The target is pyrophosphatase.

Target sequence: MSEIEDGVAAVSDIYARRFEIERDSGWYLAKLTEELGELTAADLKCAGKGRPNGKSAENLKRALADEAADLFAHLLLFCRDREIDLQEAVRDKWLSYLSAAEQAD

Starting nanobody, numbered sequentially along the chain like the target: EVQLVESGGGVVQPGGSLRLSCAASGFFFGLSPLYWYRQAAGIERELIASIKNDGSTKYVDSVKGRFTISRDNSENTMYLQMNSLRAEDTGLYYCAALKIGPSALIDEDYNYWGQGTLVTVSS

Predicted structure:
């Protein structure tokens, strides 16, 4: 996970430097919102509820995976910008029940 | 779907002024660097002005002091104010917006483009 986080951040830094993008705190939040919208559109096309634009079912599924990757990458960037340890947050918020059950053993 | 639509082109005398508009839809306008390009007959399309998402601007020397790029994120519109127009400013003017994503590091065409609006400077 930290390798992916660091790699995504490195790609974002290169891209922002090359194209001179100012990435303030609002930018990361808005980009995350945009990527969720793109994922939604890709999912609707896979379900036959959007226009496939001549793409095969296999290509539509690849596009959905690409949008999922974009959303995940931007969630990682947002958390990095906000100094959120995402793995710790998930562990505390979602896995805490499992930890309590294991302690009863 | 992303769309960029230019307007405001026309015929003007030397020394005159025009204001071009670029109306955008289908993407988060405020996140992207935006650009004006122009293409004179027989010449490759050239970048003439850019405006970053933070509002900072850059110009090529031939238009500095005469052209002003601006953006209104609430209206999803970019502008080019062109003053003191010269015959060499004649051409087709395109707005462009960066496709934000890592594929732009590889792709030759990393912009969304408008259809262009014609500016003719003649007496």
């Amino acid at each position: 996970m930290s390798e992916i986080e660091d790699g995504v951040a490195a790609v974002s830094d290169i891209y922002a430097r090359r194209f001179e993008i100012e990435r303030d705190s609002g930018w990361y939040l808005a980009k995350l919102t945009e990527e969720l919208g793109e994922l939604t559109a890709a999912d609707l096309k896979c379900a036959g509820k959007g226009r496939p634009n001549g793409k095969s079912a296999e290509n539509l599924k690849r596009a959905l995976a690409d949008e999922a990757a974009d959303l995940f990458a931007h969630l990682l960037l947002f958390c990095r910008d906000r100094e959120i340890d995402l793995q710790e947050a998930v562990r505390d918020k979602w896995l805490s029940y499992l930890s309590a059950a294991e302690q009863a053993d | 779907e992303v769309q960029l639509v230019e307007s405001g082109g026309g015929v003007v005398q030397p020394g005159g002024s025009l204001r071009l508009s670029c109306a955008a839809s289908g993407f988060f306008f405020g996140l992207s660097p935006l650009y004006w390009y122009r293409q004179a007959a027989g010449i490759e399309r050239e970048l003439i002005a850019s405006i970053k998402n933070d509002g900072s601007t850059k110009y090529v020397d031939s238009v500095k002091g005469r052209f002003t790029i601006s953006r209104d994120n609430s209206e999803n519109t970019m502008y080019l104010q062109m003053n003191s127009l010269r015959a060499e400013d004649t051409g087709l003017y395109y707005c462009a917006a960066l496709k934000i994503g890592p594929s732009a590091l590889i792709d030759e065409d990393y912009n969304y483009w408008g259809q262009g609006t014609l500016v003719t400077v003649s007496s």

Every structure and binding outcome described here is a computational prediction, not a measurement.

The first design makes two edits to the binder, p.Asp54Glu in CDR2 and p.Ile100Phe in CDR3. Asp54 lies against the target's similarly charged Glu22, while Ile100 touches target Tyr15, Trp27 and Lys31. Note that the pair is expected to weaken the complex. The variant cannot be placed reliably on the target, so contacts offer no explanation. The starting nanobody remains the parent sequence, the best so far and the basis for further edits.

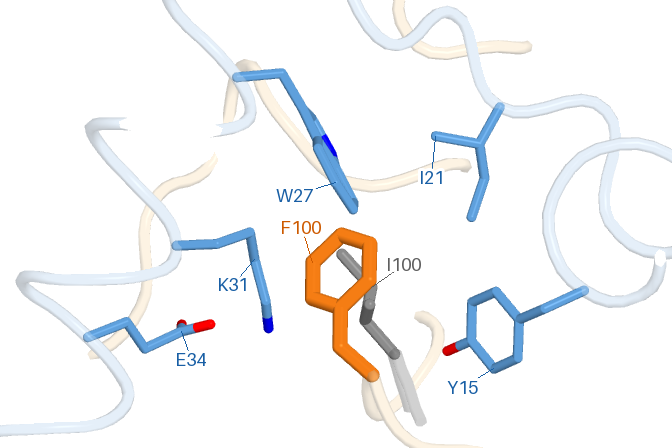
The p.Ile100Phe edit, with the old side chain in gray, the new one in orange and target residues, including Tyr15, Trp27 and Lys31, in blue. The close-ups each come from a single predicted structure, whose polar contacts are dashed; the text goes by what most predictions agree on, which may be fewer bonds.

Next come p.Asp54Ser and p.Lys58Asn, both in CDR2. Asp54 faces target Glu22, and Lys58 forms a salt bridge with target Glu20. When these edits are introduced, the predicted complex is tighter, and both enter the parent sequence. Ser54 still touches Glu22, whereas Asn58 only grazes Glu20. Relieving the repulsion between two carboxylates plausibly outweighs the lost salt bridge, although neither edit is tested alone.

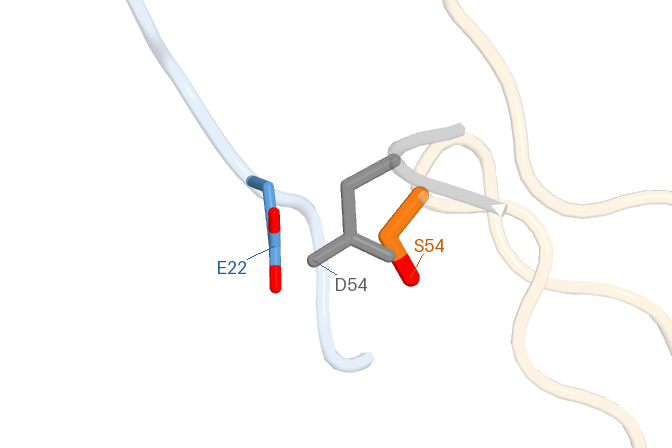
The p.Asp54Ser edit beside target Glu22.

In CDR1, p.Pro33Leu replaces a proline that rests against target Ile21. According to the structural model, this greatly decreases binding, and the proline stays. No dependable pose emerges, but the site may need proline's compact shape or its restraint on the backbone.

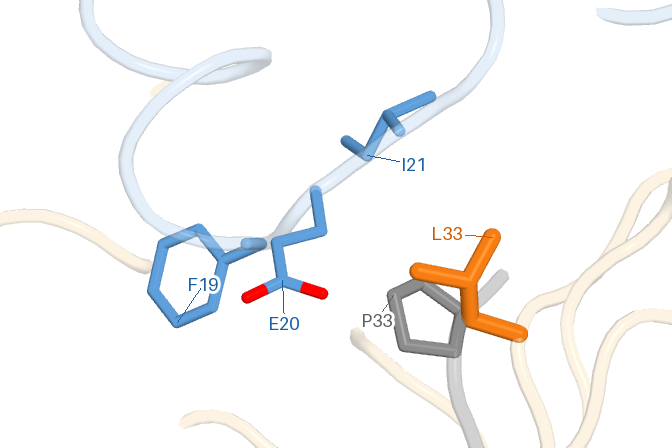
The p.Pro33Leu edit with target Phe19, Glu20 and Ile21.

The edits p.Asn58His and p.Ile100Asp alter, respectively, a marginal contact with target Glu20 and a side chain nestled among target Tyr15, Ile21, Trp27 and Lys31. Once they are made, the binder is predicted to grip more loosely than the parent sequence, so neither is kept. The bound arrangement is uncertain. Burying a carboxylate in largely nonpolar surroundings is a likely cost, though the histidine may contribute.

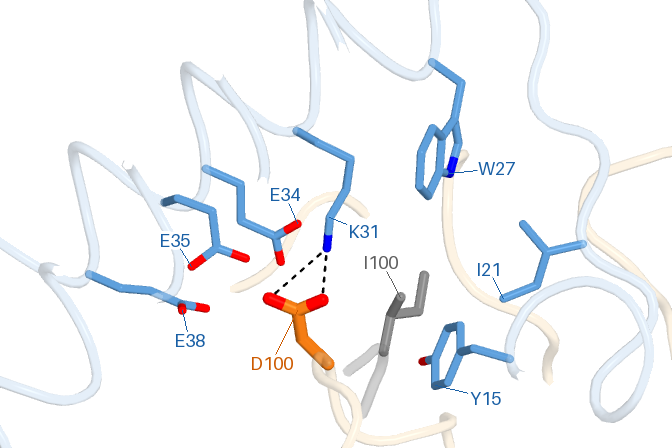
The p.Ile100Asp edit among target Tyr15, Ile21, Trp27 and Lys31.

Within CDR3, p.Gly101Glu changes a glycine that brushes target Tyr15, and p.Ala104Gly changes an alanine lying on target Phe19. Introduce both and what you get is a large decline in predicted binding, so the parent sequence stands. With no trustworthy pose, we can only suggest that glutamate is hard to accommodate, or that losing alanine's methyl group removes packing and loosens the loop.

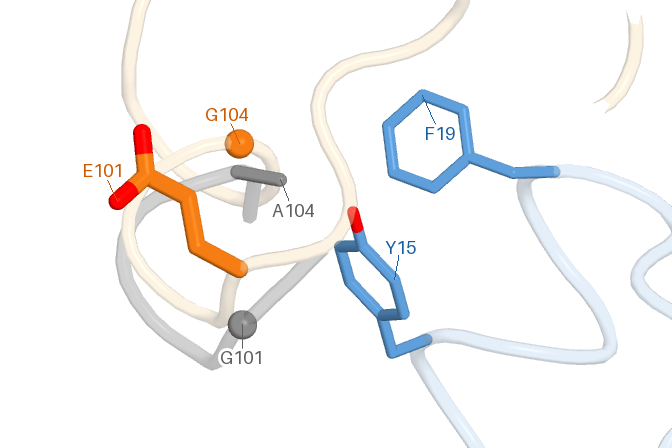
The p.Gly101Glu and p.Ala104Gly edits near target Tyr15 and Phe19.

Now consider p.Lys52Thr in CDR2 with p.Ser103Arg in CDR3. In the current parent sequence, Lys52 contacts target Glu20 and forms a salt bridge with it, while Ser103 has no consistent partner. Note that these edits are expected to strengthen the complex, and both are carried forward. Thr52 touches Glu20 without the salt bridge, Arg103 finds no lasting contact, and binder Leu98 loses touch with target Ile21. These contacts do not explain the gain.

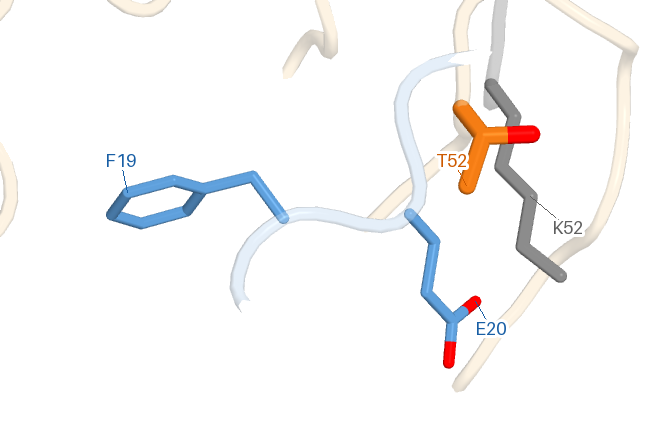
The p.Lys52Thr edit beside target Phe19 and Glu20.

Another CDR3 design combines p.Ile100Phe and p.Pro102Leu. Ile100 now sits against target Tyr15, Ile21 and Trp27, and Pro102 against target Val11. When the two are introduced, the modelled complex is much weaker, and they are dropped.

Leu102 still reaches Val11, but Phe100 trades isoleucine's partners for target Lys31. Binder Phe28 and Leu31 lose their backbone hydrogen bonds to target Glu34 and Trp27, and binder Leu105 leaves target Ile14. Binder Ser54 gains a hydrogen bond to target Glu22, and binder Tyr110 meets target Phe19, apparently without compensating. A bulky ring, a less rigid loop or both may be shifting the interface.

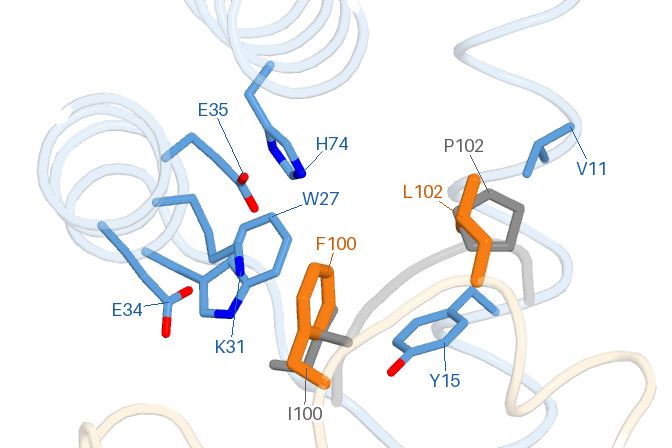
The p.Ile100Phe and p.Pro102Leu edits with target Val11, Tyr15, Trp27 and Lys31.

The edit p.Thr52Gln lengthens the side chain next to target Glu20. According to the structural model, it decreases binding, so Thr52 is retained. Glutamine touches the same residue, which leaves the cause unclear. A preference for a short side chain would fit the results for both glutamine and lysine.

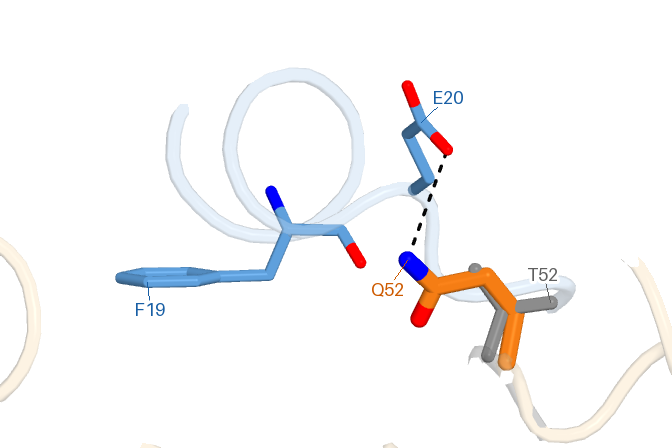
The p.Thr52Gln edit beside target Phe19 and Glu20.

With p.Gly101Val, a branched side chain appears where glycine lightly meets target Tyr15. Once it is made, the binder is predicted to grip about as tightly as the parent sequence, which keeps its glycine. Val101 just skims target Asp70, suggesting that a modest side chain fits but adds little.

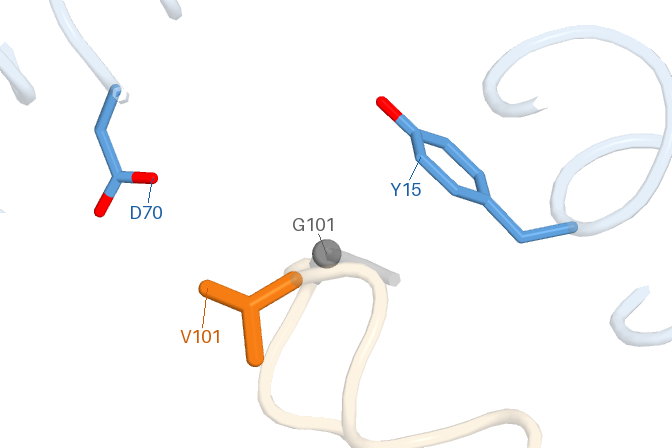
The p.Gly101Val edit with target Tyr15 and Asp70.

The neighboring edits p.Asn53Ser and p.Ser54Arg both concern target Glu22: Asn53 hydrogen bonds to its backbone, and Ser54 leans against it. Introduce them together and predicted binding declines steeply, so neither is adopted. Arg54 forms salt bridges with target Glu22 and Asp24, but Ser53 hardly reaches Glu22, and binder Leu31 loses its backbone hydrogen bond to target Trp27. The new charge pairs probably cannot replace hydrogen bonds that hold the loops in position.

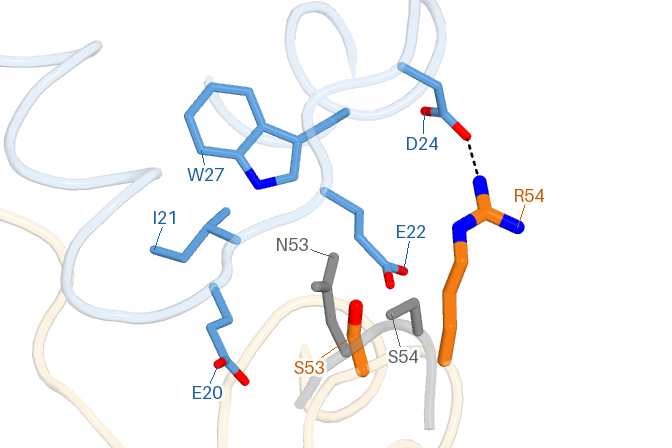
The p.Asn53Ser and p.Ser54Arg edits near target Glu22, Asp24 and Trp27.

A related design pairs p.Asn53Ser with p.Leu98Ile, changing the asparagine bonded to the backbone of target Glu22 and a CDR3 leucine that contacts target Phe19. Note that this is expected to weaken the complex greatly, and the parent sequence is unchanged. No reliable geometry is available. Both designs containing Ser53 fare badly, which points to the asparagine's hydrogen bond without isolating it.

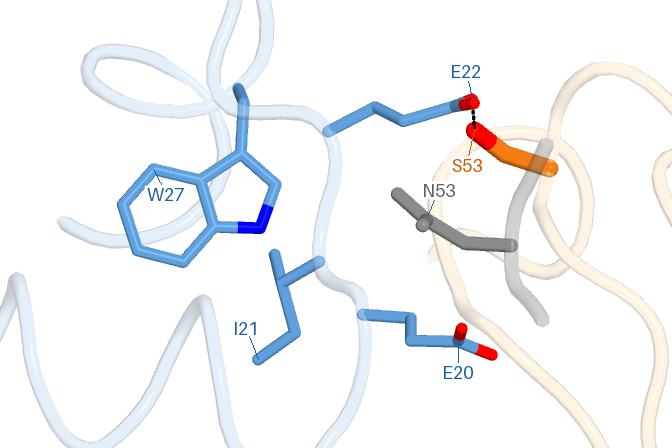
The p.Asn53Ser edit with target Glu20, Ile21, Glu22 and Trp27.

Back in CDR1, p.Phe28Val shrinks a residue that lies along target Ala30, Thr33 and Glu34 and makes a backbone hydrogen bond to Glu34. When it is introduced, the computed complex is tighter, and Val28 joins the parent sequence. Valine keeps the hydrogen bond and the packing with Glu34 but gives up the other contacts. The smaller residue may sit more comfortably against this helix, though the contacts alone do not show why.

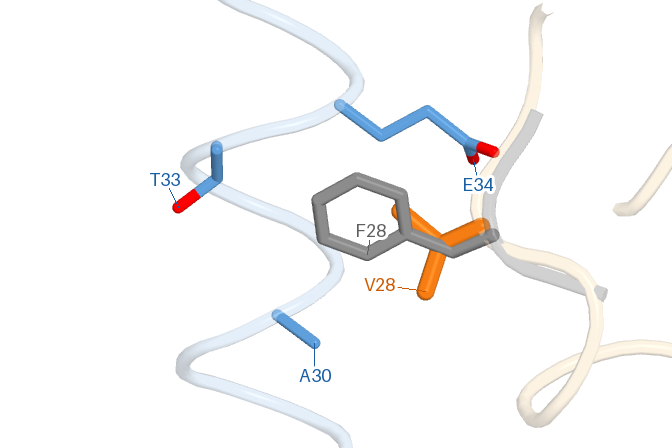
The p.Phe28Val edit beside target Ala30, Thr33 and Glu34.

The edit p.Tyr35Phe removes the hydroxyl from a CDR1 residue in faint contact with target Phe19. According to the structural model, binding decreases, and tyrosine stays. Phe35 has no persistent contact with the target. So small a contact change explains little, and the hydroxyl may instead support the binder's own loops.

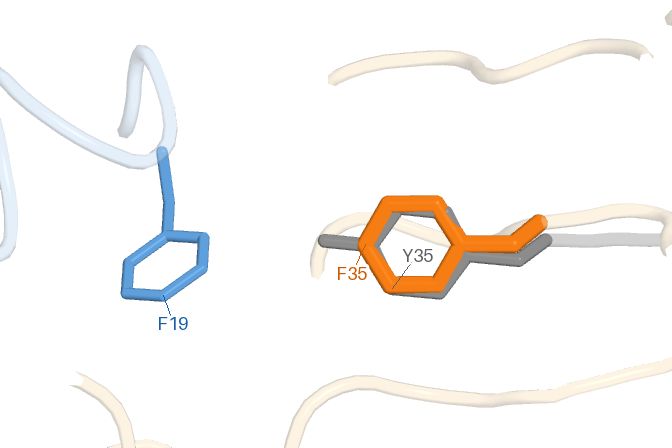
The p.Tyr35Phe edit near target Phe19.

Take p.Ala104Arg with p.Leu105Tyr. Ala104 meets target Phe19, while Leu105 fits against target Ile14, Tyr15 and Arg18, with a backbone hydrogen bond to Arg18. Once these edits are made, the binder is expected to grip far more loosely than the parent sequence, and both are set aside. Its placement is unresolved. The larger side chains may crowd the target helix, and the added positive charge may repel Arg18.

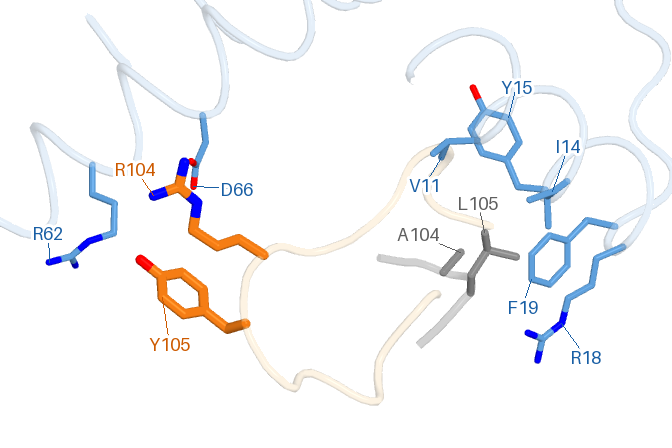
The p.Ala104Arg and p.Leu105Tyr edits, overlaid on the earlier design's pose, with target Ile14, Tyr15, Arg18 and Phe19.

The pair p.Ile100Val and p.Leu105Gly trims the isoleucine touching target Tyr15, Ile21 and Trp27 and removes the side chain touching target Ile14, Tyr15 and Arg18. Introduce both and you get a sharp fall in predicted binding, so neither goes forward. The model settles on no clear arrangement. Lost hydrophobic packing is a reasonable explanation, but we cannot divide the cost between the edits.

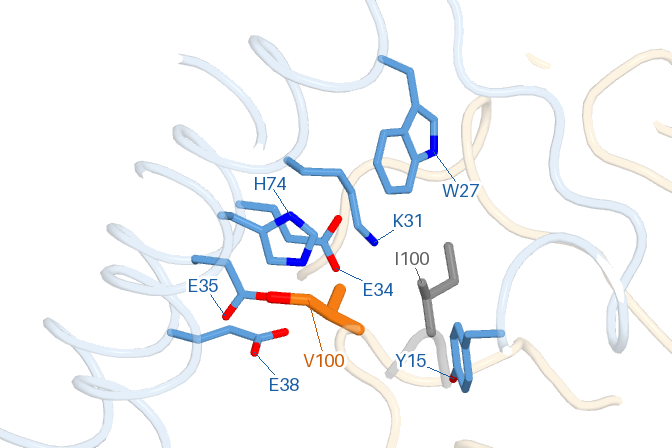
The p.Ile100Val edit among target Tyr15, Trp27 and Lys31.

In p.Leu98Phe with p.Leu105Arg, the leucine on target Phe19 becomes aromatic, and the one on target Ile14, Tyr15 and Arg18 becomes charged. Note that the combination is expected to weaken the complex severely, and both leucines remain. New contacts cannot be assigned with confidence. Every design replacing Leu105 does much worse, consistent with a need for an aliphatic side chain there, although each carries a second edit.

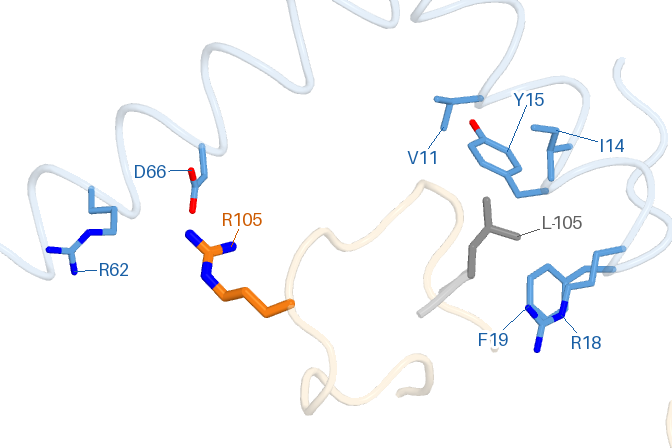
The p.Leu105Arg edit, overlaid on the earlier design's pose, with target Ile14, Tyr15 and Arg18.

The edit p.Gly101Tyr puts an aromatic ring where glycine grazes target Tyr15. When it is introduced, the predicted complex is far weaker, and glycine is kept. Tyr101 hydrogen bonds to target Glu35 and lies against both it and target Asp70, so the added contacts do not account for the loss. Since valine is tolerated, the likelier problem is side-chain size rather than a strict need for glycine.

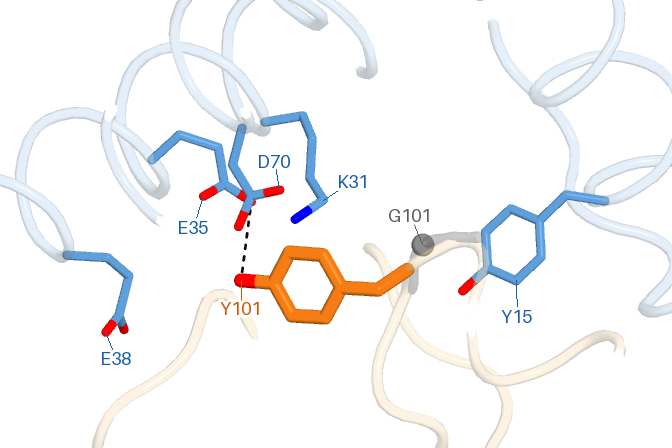
The p.Gly101Tyr edit with target Tyr15, Glu35 and Asp70.

Now p.Val28Phe restores the ring beside target Glu34, and p.Ile100Pro replaces the isoleucine against target Tyr15, Ile21 and Trp27. According to the structural model, the pair greatly decreases binding, and the parent sequence holds.

Phe28 touches target Thr33 and Glu34 but lacks the backbone hydrogen bond, and Pro100 only brushes target Tyr15, Lys31, Glu34 and Glu38. Binder Leu31 gains contact with Glu34 while losing its backbone bond to target Trp27, and binder Ser54 and Ser56 gain hydrogen bonds to target Glu22. Both edits probably contribute, since phenylalanine already ranks below valine at position 28 and proline gives up close packing.

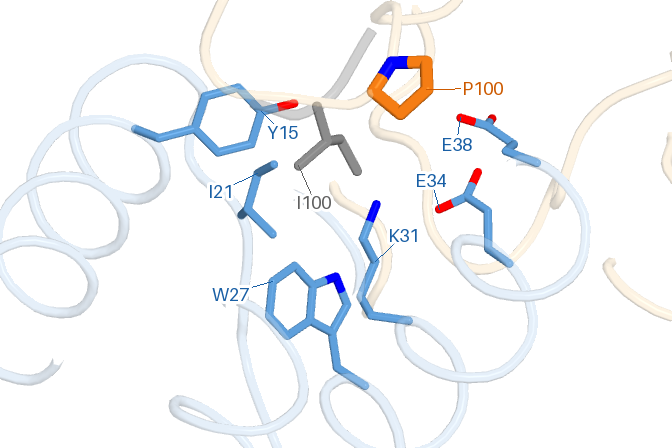
The p.Ile100Pro edit among target Tyr15, Ile21, Trp27 and Lys31.

The best design overall carries p.Phe28Val, p.Lys52Thr, p.Asp54Ser, p.Lys58Asn and p.Ser103Arg. Its predicted binding is far better than that of the starting nanobody, and its interface is modelled with moderate confidence.

Final sequence: EVQLVESGGGVVQPGGSLRLSCAASGFVFGLSPLYWYRQAAGIERELIASITNSGSTNYVDSVKGRFTISRDNSENTMYLQMNSLRAEDTGLYYCAALKIGPRALIDEDYNYWGQGTLVTVSS

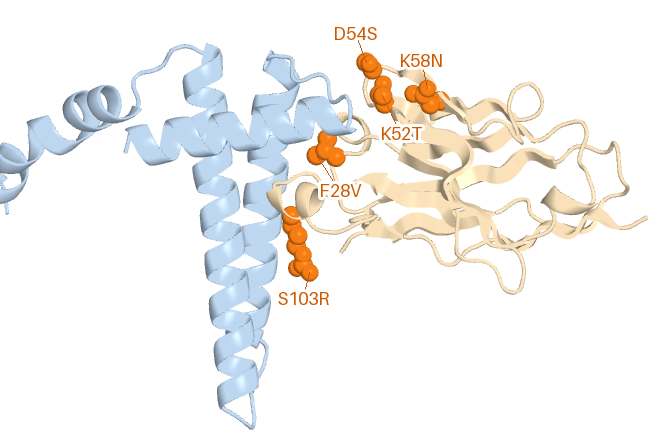
The whole final complex, with the target in pale blue, the binder in pale orange and side chains that differ from the start as orange spheres.

For this target, the predictions favor compact, nonpolar side chains on the surface formed by its Ile14, Tyr15, Phe19, Ile21 and Trp27. The binder supplies Leu31 and Pro33 from CDR1, and Leu98, Ile100, Ala104 and Leu105 from CDR3. Designs that enlarge, shrink or charge those CDR3 residues all rank lower, although the evidence comes from paired edits.

The favored designs also preserve hydrogen bonds involving the backbone, from binder Val28, Leu31, Asn53 and Leu105 to target Glu34, Trp27, Glu22 and Arg18, respectively. Facing the target's acidic loop at Glu20 and Glu22, the predictions favor short, neutral, polar residues such as the binder's Thr52, Asn53 and Ser54. Elsewhere on the binder, they prefer valine at 28 and tyrosine at 35 to phenylalanine, and accept glycine or valine at 101. They argue against an acidic residue at 54, leucine at 33, a large ring at 101, and new contacts gained at the expense of the existing backbone hydrogen bonds.